# A nanobody against a Flavobacteriaceae macro domain-containing protein

The binder covers a patch of strands, loops and helices on a macro domain-containing protein from Flavobacteriaceae. All structures are computed, and each outcome rests on a modelled interface score that no experiment has checked.

Target: MFKQTVASQNETLKKENMLPRGSALITTSGKLAKSGIYAIINAATGSMTKSGSLFEPTKDSLTQSIINSFKLLDANSYNKIAVPYICGGIFKTRMGVTNEQLAKLIIDVCFKANPDASKFVLVMIDYHIYKIFETILIKDYPKIDTKAILKQGSVTDFNIHKCNTIMNASNMEVLFGDGLAGAIGSATGDKVTINNQALAEIKTFWK

Starting nanobody: EVQLVESGGGLVQAGGSLRLSCVASGITISKHFMAWYRQPPGNERDWVATIFKRLTDYADSVKGRFTVSRDNAKNTLYLQMNSLEPEDTATYYCWDYNNKIWGQGTLVTVSS

A model of the two together, with the target as the first chain:
């Protein structure tokens, strides 16, 4: 039995301007639009600042945030999403998973959402992580051209992946922090504008 | 068939204002990422502004002077351009990111 009702949990999240775990939220991309990346989809897996059952990143909340991100992606065949190593930092530690387990989860969920891999490219900046993804793809998805869907580089570099949308490793507050999210925020050239868009959409979500 | 038709360009003095329109057919622009681009004479197209629902972004060179908006009932995208400078001289294009469709463009000339 829940110790806290759904209504009480929603009031907590509303008061804090937070999305439920596993949500996704689309924003514009700022200056990234010039190179061909016109949208950012923010996968909100957990809270950066709070702990407890409402806020902790989990395998399920990560799974849901990726699935919900694909639902926001436009259906046109040339609209693709670049998927980085999401939750590879503190959230990985809090979920209690290895790099191999996280990589497999990300890959499996992306293929569940898009079985022919026509709508996504996996983009890994760290070479060690890239090799983990490569190994899993060759083993578990041998009929897919690994070099076509796995790239080494930054999601902010359109020339690496040719995707018009990027997935941001975000949080329930949908704020750019450090690491991957910080690099994406800097590349927009105006992270304040994007943060304000996200806040307005969170407030609309709770209305 | 999807079409985007821009209008409202013309000759204007520096410091003046213009409003550009982009009438869309074959799509519902309120559901798409839409943009204005401009192509200065002899140069490549350059991003000006993006709009998606109520979300907007602007290039640094136009922030505070240009406003992108739309009228959903008329399926029309607007660009309000204030405090125009000679550097704003360009052909302005409406762009639908979701369908990758350009309009024909409308020429804006800002004289000193």
């Amino acid at each position: 039995m829940f110790k806290q009702t759904v209504a009480s949990q929603n009031e907590t999240l509303k008061k804090e301007n937070m999305l439920p775990r596993g949500s996704a939220l689309i924003t514009t991309s700022g200056k990234l639009a010039k190179s061909g990346i016109y949208a950012i989809i923010n996968a909100a897996t957990g809270s950066m600042t709070k702990s407890g059952s409402l806020f902790e990143p989990t395998k399920d909340s990560l799974t849901q945030s990726i699935i919900n991100s694909f639902k926001l992606l436009d259906a046109n065949s040339y609209n693709k999403i670049a998927v980085p190593y999401i939750c590879g930092g503190i959230f990985k530690t809090r979920m209690g998973v290895t790099n191999e387990q996280l990589a497999k989860l990300i890959i499996d969920v992306c293929f569940k959402a898009n079985p022919d891999a026509s709508k996504f490219v996996l983009v890994m900046i760290d070479y060690h992580i890239y090799k983990i993804f490569e190994t899993i793809l060759i083993k578990d998805y041998p009929k897919i051209d690994t070099k076509a869907i796995l790239k080494q580089g930054s999601v902010t570099d359109f020339n690496i992946h040719k995707c018009n949308t990027i997935m941001n490793a975000s949080n329930m507050e949908v704020l750019f922090g450090d690491g991957l999210a910080g690099a994406i925020g800097s590349a927009t050239g105006d992270k304040v504008t994007i943060n304000n868009q996200a806040l307005a959409e969170i407030k609309t979500f709770w209305k | 068939e999807v079409q985007l038709v821009e209008s409202g360009g013309g000759l204007v003095q520096a410091g003046g204002s213009l409003r550009l329109s982009c009438v869309a057919s074959g799509i519902t622009i309120s559901k798409h990422f839409m943009a204005w681009y401009r192509q200065p004479p002899g140069n490549e197209r350059d991003w000006v502004a993006t709009i998606f629902k109520r979300l907007t972004d602007y290039a640094d060179s136009v922030k505070g002077r240009f406003t992108v908006s739309r009228d959903n009932a008329k399926n029309t995208l607007y660009l309000q351009m204030n405090s125009l400078e000679p550097e704003d001289t360009a052909t302005y294009y409406c762009w639908d990111y979701n369908n990758k469709i350009w309009g024909q463009g409308t020429l804006v000339t800002v004289s000193s």

Numbering is sequential along each chain and follows no antibody scheme. The patch includes target strand residues I26 to T28 and A39, neighboring Y38, a loop from D74 to N79, and a helix bearing Q197 and E201. Every edit is in the binder. Each mutant is built on and compared with the working design, the best so far, which is initially the starting nanobody.

Mutant 1. F33H changes a CDR1 ring resting on target I26, T27, T28, Y38 and A39, and K100Q changes a CDR3 lysine lying against target Y78. The mutant is predicted to bind far worse and is dropped. It has no reliable pose. Histidine may be too polar for this largely nonpolar site, though K100Q could contribute.

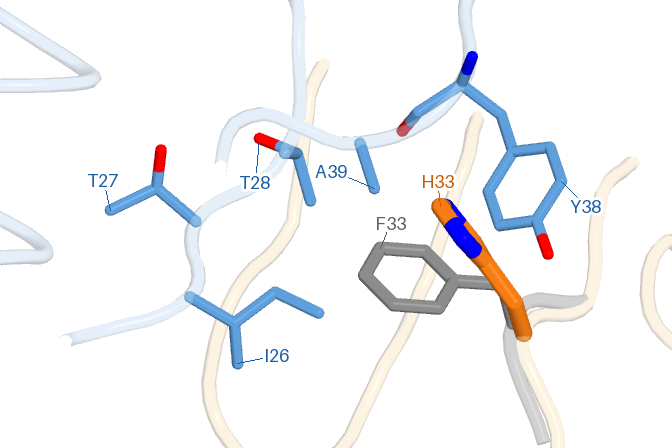
F33H laid onto the earlier pose near target I26, T28 and Y38, with the old side chain gray, the new one orange and target residues blue. Throughout, dashed lines are the polar contacts of just the one model drawn; some don't hold up in repeat predictions, and the text doesn't count them.

Mutant 2. F33H now accompanies N98Q, in CDR3, where the asparagine hydrogen-bonds to target D74 and, through its backbone, to N79. Predicted binding is far weaker, and again the placement is uncertain. The shared histidine is the natural suspect, although it is never tried alone.

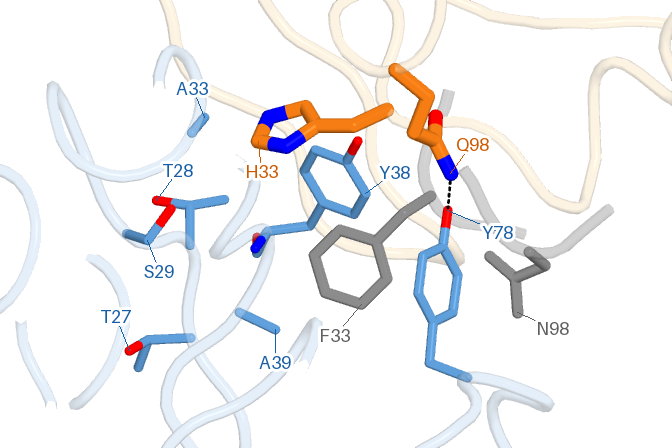
F33H and N98Q with target T28, Y38, A39 and Y78.

Mutant 3. F52L in CDR2 and Y97I in CDR3 replace rings that contact target I26 and Y38, respectively. This mutant is superior by the score and becomes the working design. L52 settles on target T28 and A39, while I97 still meets Y38. Binder F33 trades several contacts for target N76, and binder Y37 gains a hydrogen bond to target Y38. Smaller hydrophobic side chains may let the surfaces fit more closely, but the two effects cannot be separated.

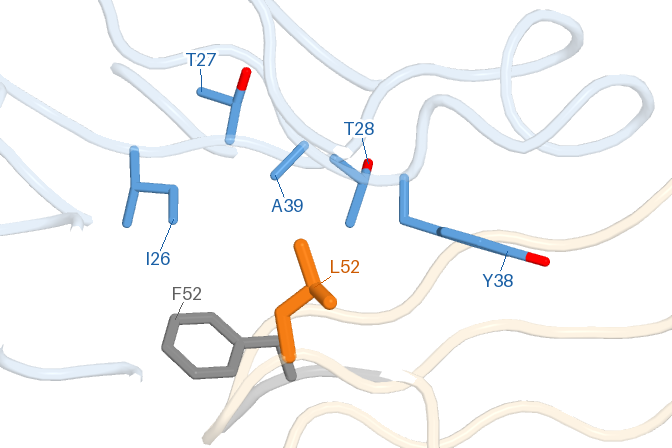
F52L with target I26, T28 and A39.

Mutant 4. T50L and L55Y both fall in CDR2, where T50 touches target Y38 and L55 lies against target T27, Q197 and E201. The pair is far inferior by the score and is set aside. L50 meets target T28, and Y55 hydrogen-bonds to target E201 and the Q197 backbone. However, the backbone hydrogen bond from binder T56 to target Q197 disappears, suggesting that the added bulk displaces the loop.

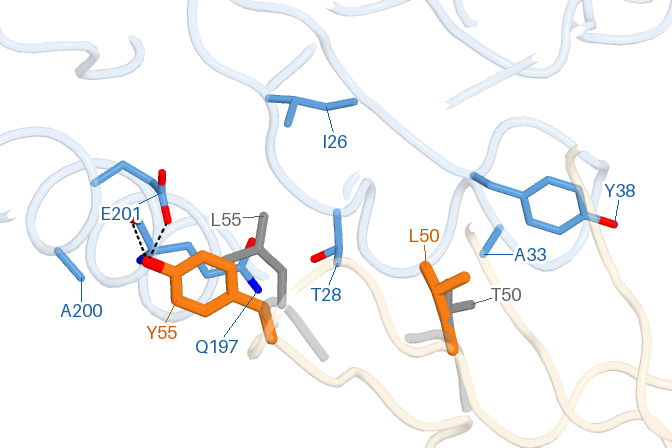
L55Y and T50L with target T28, Y38, Q197 and E201.

Mutant 5. K53R and R54K swap two CDR2 bases: K53 only grazes target N76, while R54 forms a salt bridge with target E201. Predicted binding is essentially unchanged, so the working design stays. R53 hydrogen-bonds to target N76, and K54 finds no lasting partner. Either the gain offsets the loss or neither matters much.

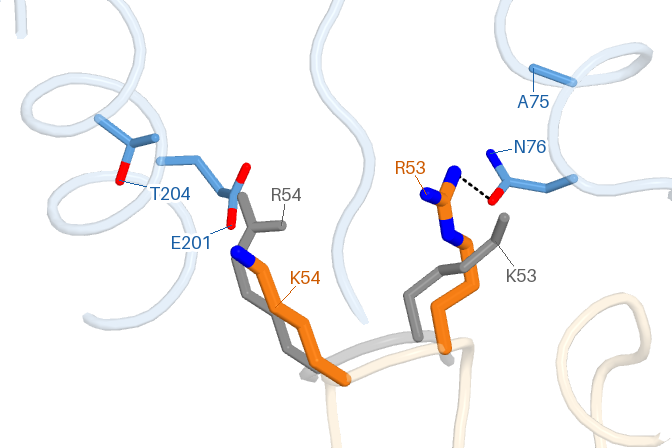
K53R and R54K with target N76 and E201.

Mutant 6. D57S replaces a CDR2 aspartate that hydrogen-bonds to target T28 and the G30 backbone, close to the like charge of target D190. I97Y restores the original ring against target Y38. The mutant is predicted to bind much worse and is discarded. S57 still touches target T28 but makes neither hydrogen bond, and Y97 contacts target Y38 and N164. The lost bonds may outweigh any relief of repulsion, and the ring may undo part of the earlier gain.

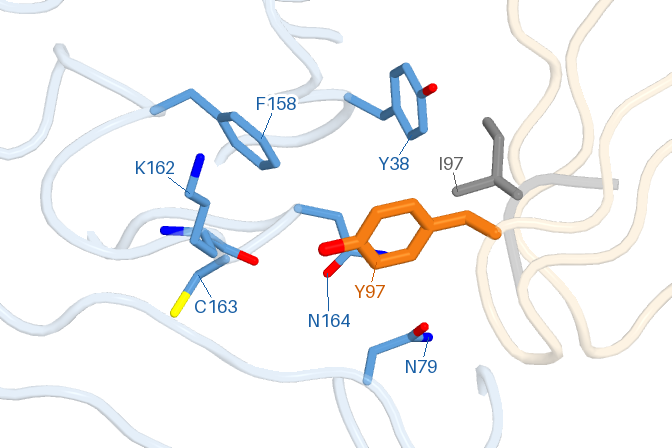
I97Y with target Y38, N79 and N164.

Mutant 7. L55G removes the side chain lying on target T27, Q197 and E201, and D57T alters the partner of target T28 and G30. Predicted binding is much weaker, and both edits are dropped. No dependable pose emerges. Glycine offers no side-chain packing and may loosen CDR2 just as its polar contacts are disturbed.

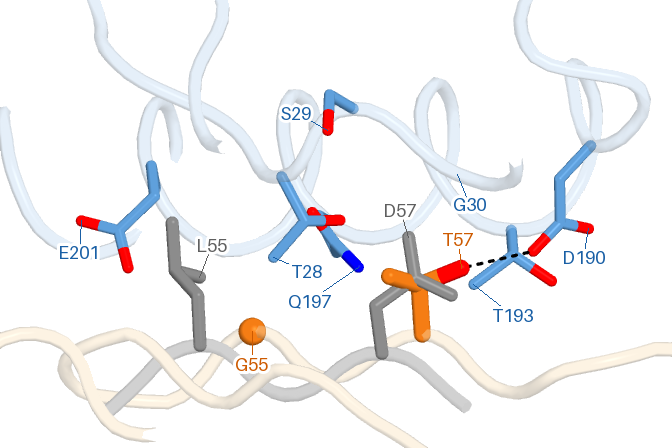
D57T and L55G with target T28, G30, Q197 and E201.

Mutant 8. K31R changes a binder CDR1 residue with no stable contact, and L55F replaces the leucine spanning target T27, Q197 and E201. The result is inferior by the score and is not kept. R31 merely brushes target N76. F55 contacts target Q197, A200 and E201 but leaves T27, and binder T56 again loses its backbone hydrogen bond. A ring here seems to disturb the loop even without a hydroxyl.

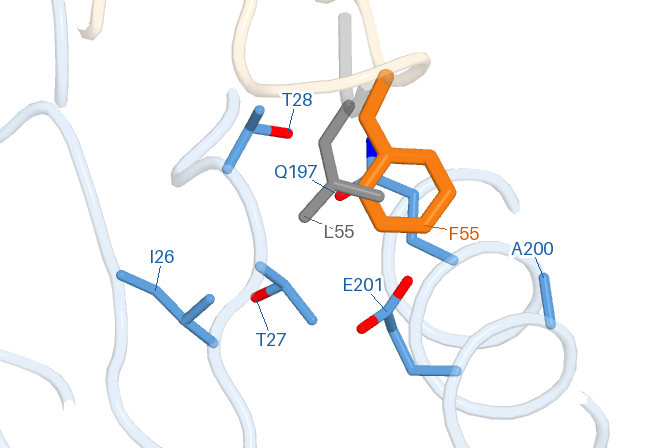
L55F with target T27, Q197, A200 and E201.

Mutant 9. L52F replaces the leucine on target T28 and A39, while R54P removes the salt-bridge partner of target E201. This combination is predicted to bind far worse and is abandoned. Its position on the target is unresolved. Since F52 was accommodated at the start, proline's constraint on the CDR2 backbone is the likelier cause.

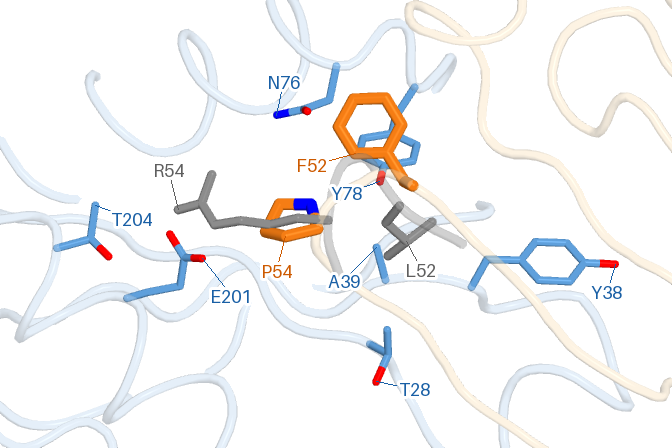
L52F and R54P with target T28, A39 and E201.

Mutant 10. L55I reshapes the side chain against target T27, Q197 and E201, and D57K reverses the charge beside target T28, G30 and D190. The mutant is far inferior by the score, and the working design stands. There is no trustworthy pose to explain why. A positive charge near target D190 is evidently not enough, at least alongside I55.

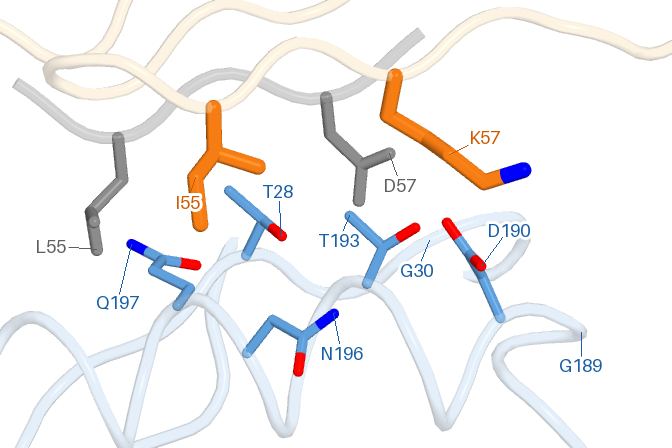
D57K and L55I with target T28, D190 and Q197.

Mutant 11. L52K puts a charge where leucine contacts target T28 and A39, and D57A removes the group bonded to target T28 and G30. Predicted binding is far weaker, so neither is retained. The complex cannot be modelled with confidence. Burying lysine and losing hydrogen bonds could each be costly.

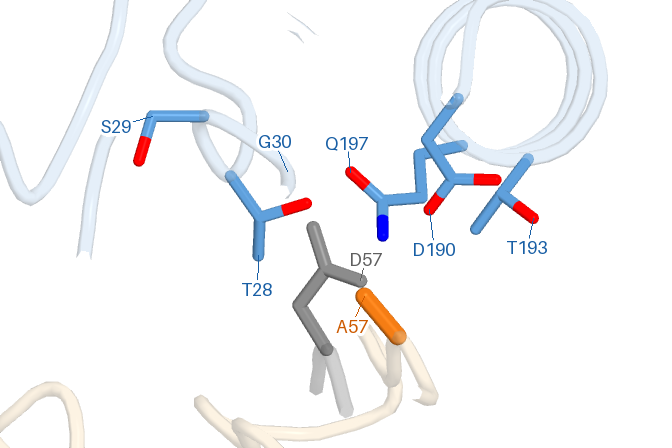
D57A with target T28, G30 and D190.

Mutant 12. R54N replaces the arginine paired with target E201, and N98S shortens a residue now hydrogen-bonded to the backbone of target N76 and S77. The score is about level, and the working design is unchanged. N54 makes no persistent contact, while S98 keeps a bond to the target S77 backbone. For a second time, the salt bridge appears dispensable.

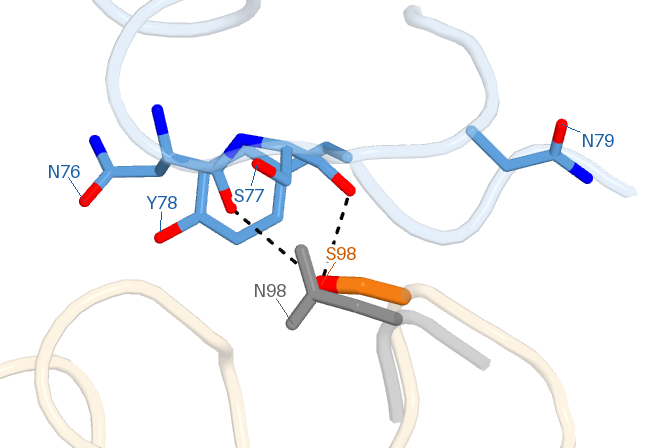
N98S with target N76, S77 and Y78.

Mutant 13. D57Y replaces the aspartate bonded to target T28 and G30, and N98S again shortens the partner of target N76 and S77. The mutant is predicted to bind far better, and both edits enter the working design. Y57 lies across target T28, G30, D190, T193 and I194 and hydrogen-bonds to D190. S98 bonds to target D74 and, backbone to backbone, to Y78. Because N98S brought no evident gain in mutant 12, tyrosine probably contributes most, adding broad packing and replacing charge repulsion with a hydrogen bond.

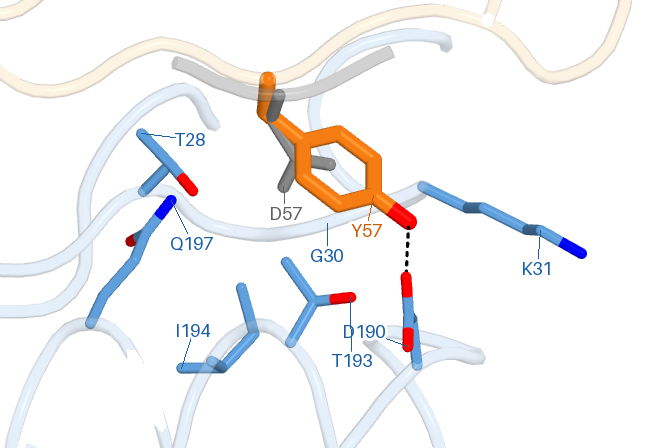
D57Y with target T28, G30, D190, T193 and I194.

Mutant 14. R54Y replaces the salt-bridge partner of target E201, and Y57F removes the hydroxyl from the ring bonded to target D190. By the score the mutant is far inferior, and it is dropped. No convincing pose is found. The hydroxyl may be important, but a bulky ring at binder position 54 could also be responsible.

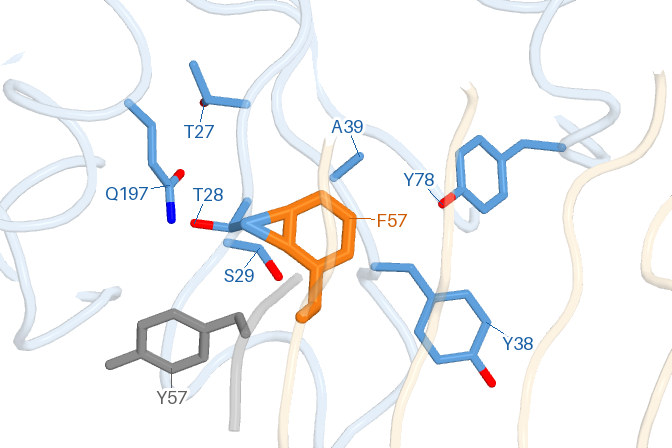
Y57F with target T28, Y38 and Q197.

Mutant 15. L55F and I97F introduce rings where L55 contacts target I26, T27, Q197 and E201, and I97 contacts target Y38 and N164. Predicted binding is much weaker, and the working design remains. The pose shifts, with F55 on target Q197, A200 and E201 and F97 on target Y38 and Y78. Binder T56 once more loses its hydrogen bond, consistent with crowding by a ring at position 55.

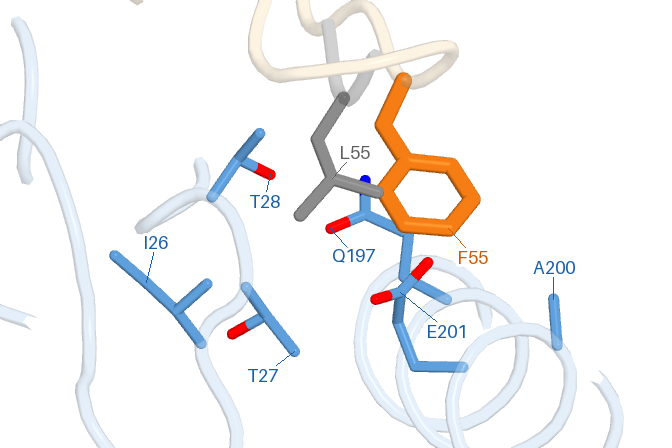
L55F with target I26, T27, Q197 and E201.

Mutant 16. L52F enlarges the side chain on target I26, T28 and A39, and Y57R replaces the ring spanning target T28, G30, D190, T193 and I194. The pair is predicted to bind far worse and is discarded. The pose is unreliable. Arginine could in principle pair with target D190 but may not reproduce tyrosine's packing, and F52 may add to the cost.

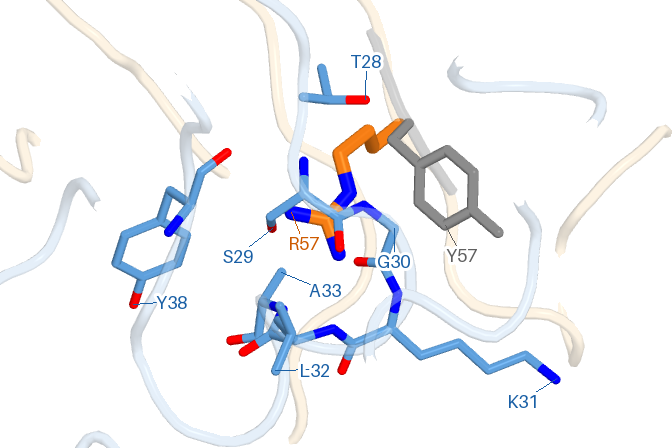
Y57R laid onto the earlier pose near target T28, G30 and K31.

Mutant 17. I29F changes a CDR1 residue with no regular target contact, and N99F changes a CDR3 residue that only skims target N76 and Y78. Predicted binding is stronger, and both edits are kept. F99 rests on target N76 and S77, while F29 stays out of contact. Binder F33 gains target A39 and N79, although binder S98 loses its bond to target D74. The new loop packing is the likelier benefit, but an indirect effect of F29 remains possible.

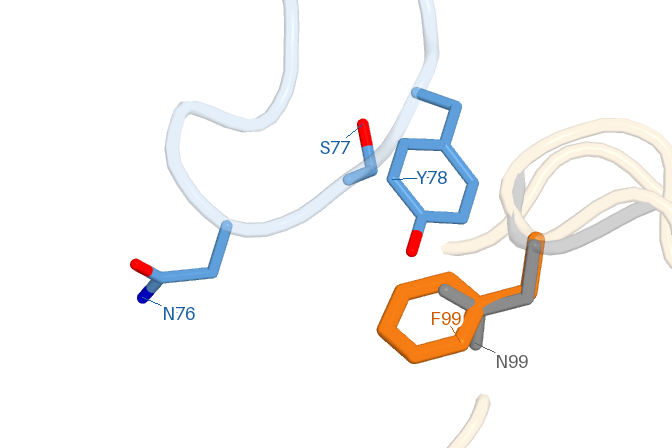
N99F with target N76, S77 and Y78.

The best design overall is mutant 17, which carries I29F, F52L, D57Y, Y97I, N98S and N99F. Its interface is modelled confidently, and it is predicted to bind far better than the starting nanobody.

Final nanobody: EVQLVESGGGLVQAGGSLRLSCVASGITFSKHFMAWYRQPPGNERDWVATILKRLTYYADSVKGRFTVSRDNAKNTLYLQMNSLEPEDTATYYCWDISFKIWGQGTLVTVSS

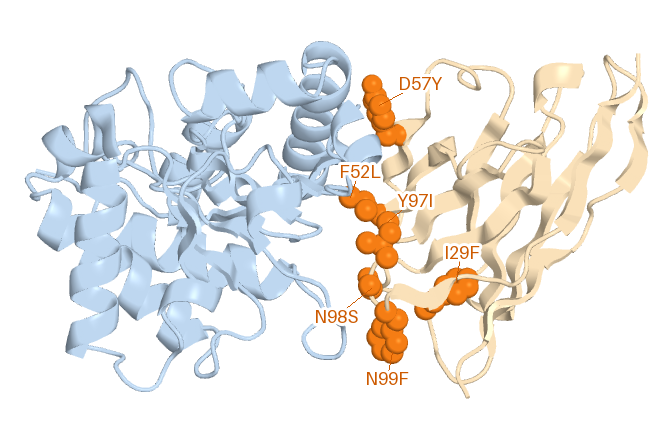
The final complex, with the target pale blue, the binder pale orange and side chains that differ from the start as orange spheres.

The predictions favor hydrophobic side chains over the target's strands and Y38: binder F33 and L52 on target I26 and A39, and binder I97 on target Y38. At binder position 57 they favor tyrosine, which packs between target T28 and I194 and hydrogen-bonds to D190. Leucine suits binder position 55, where it is compatible with binder T56's backbone bond to target Q197. Along the target loop from N76 to N79, the favored design presents a small polar S98 and an aromatic F99. The unedited framework adds binder W47 on target A33 and K34, and salt bridges from binder D60 to target K31 and binder K63 to target D190.

Since all edits came in pairs, the cautions are inferences. The predictions disfavor histidine at binder position 33, lysine at 52, rings at 55 and 97, and small or positively charged residues at 57. Position 54 seems able to give up its salt bridge for lysine or asparagine, but proline and tyrosine there appear only in mutants predicted to bind far worse.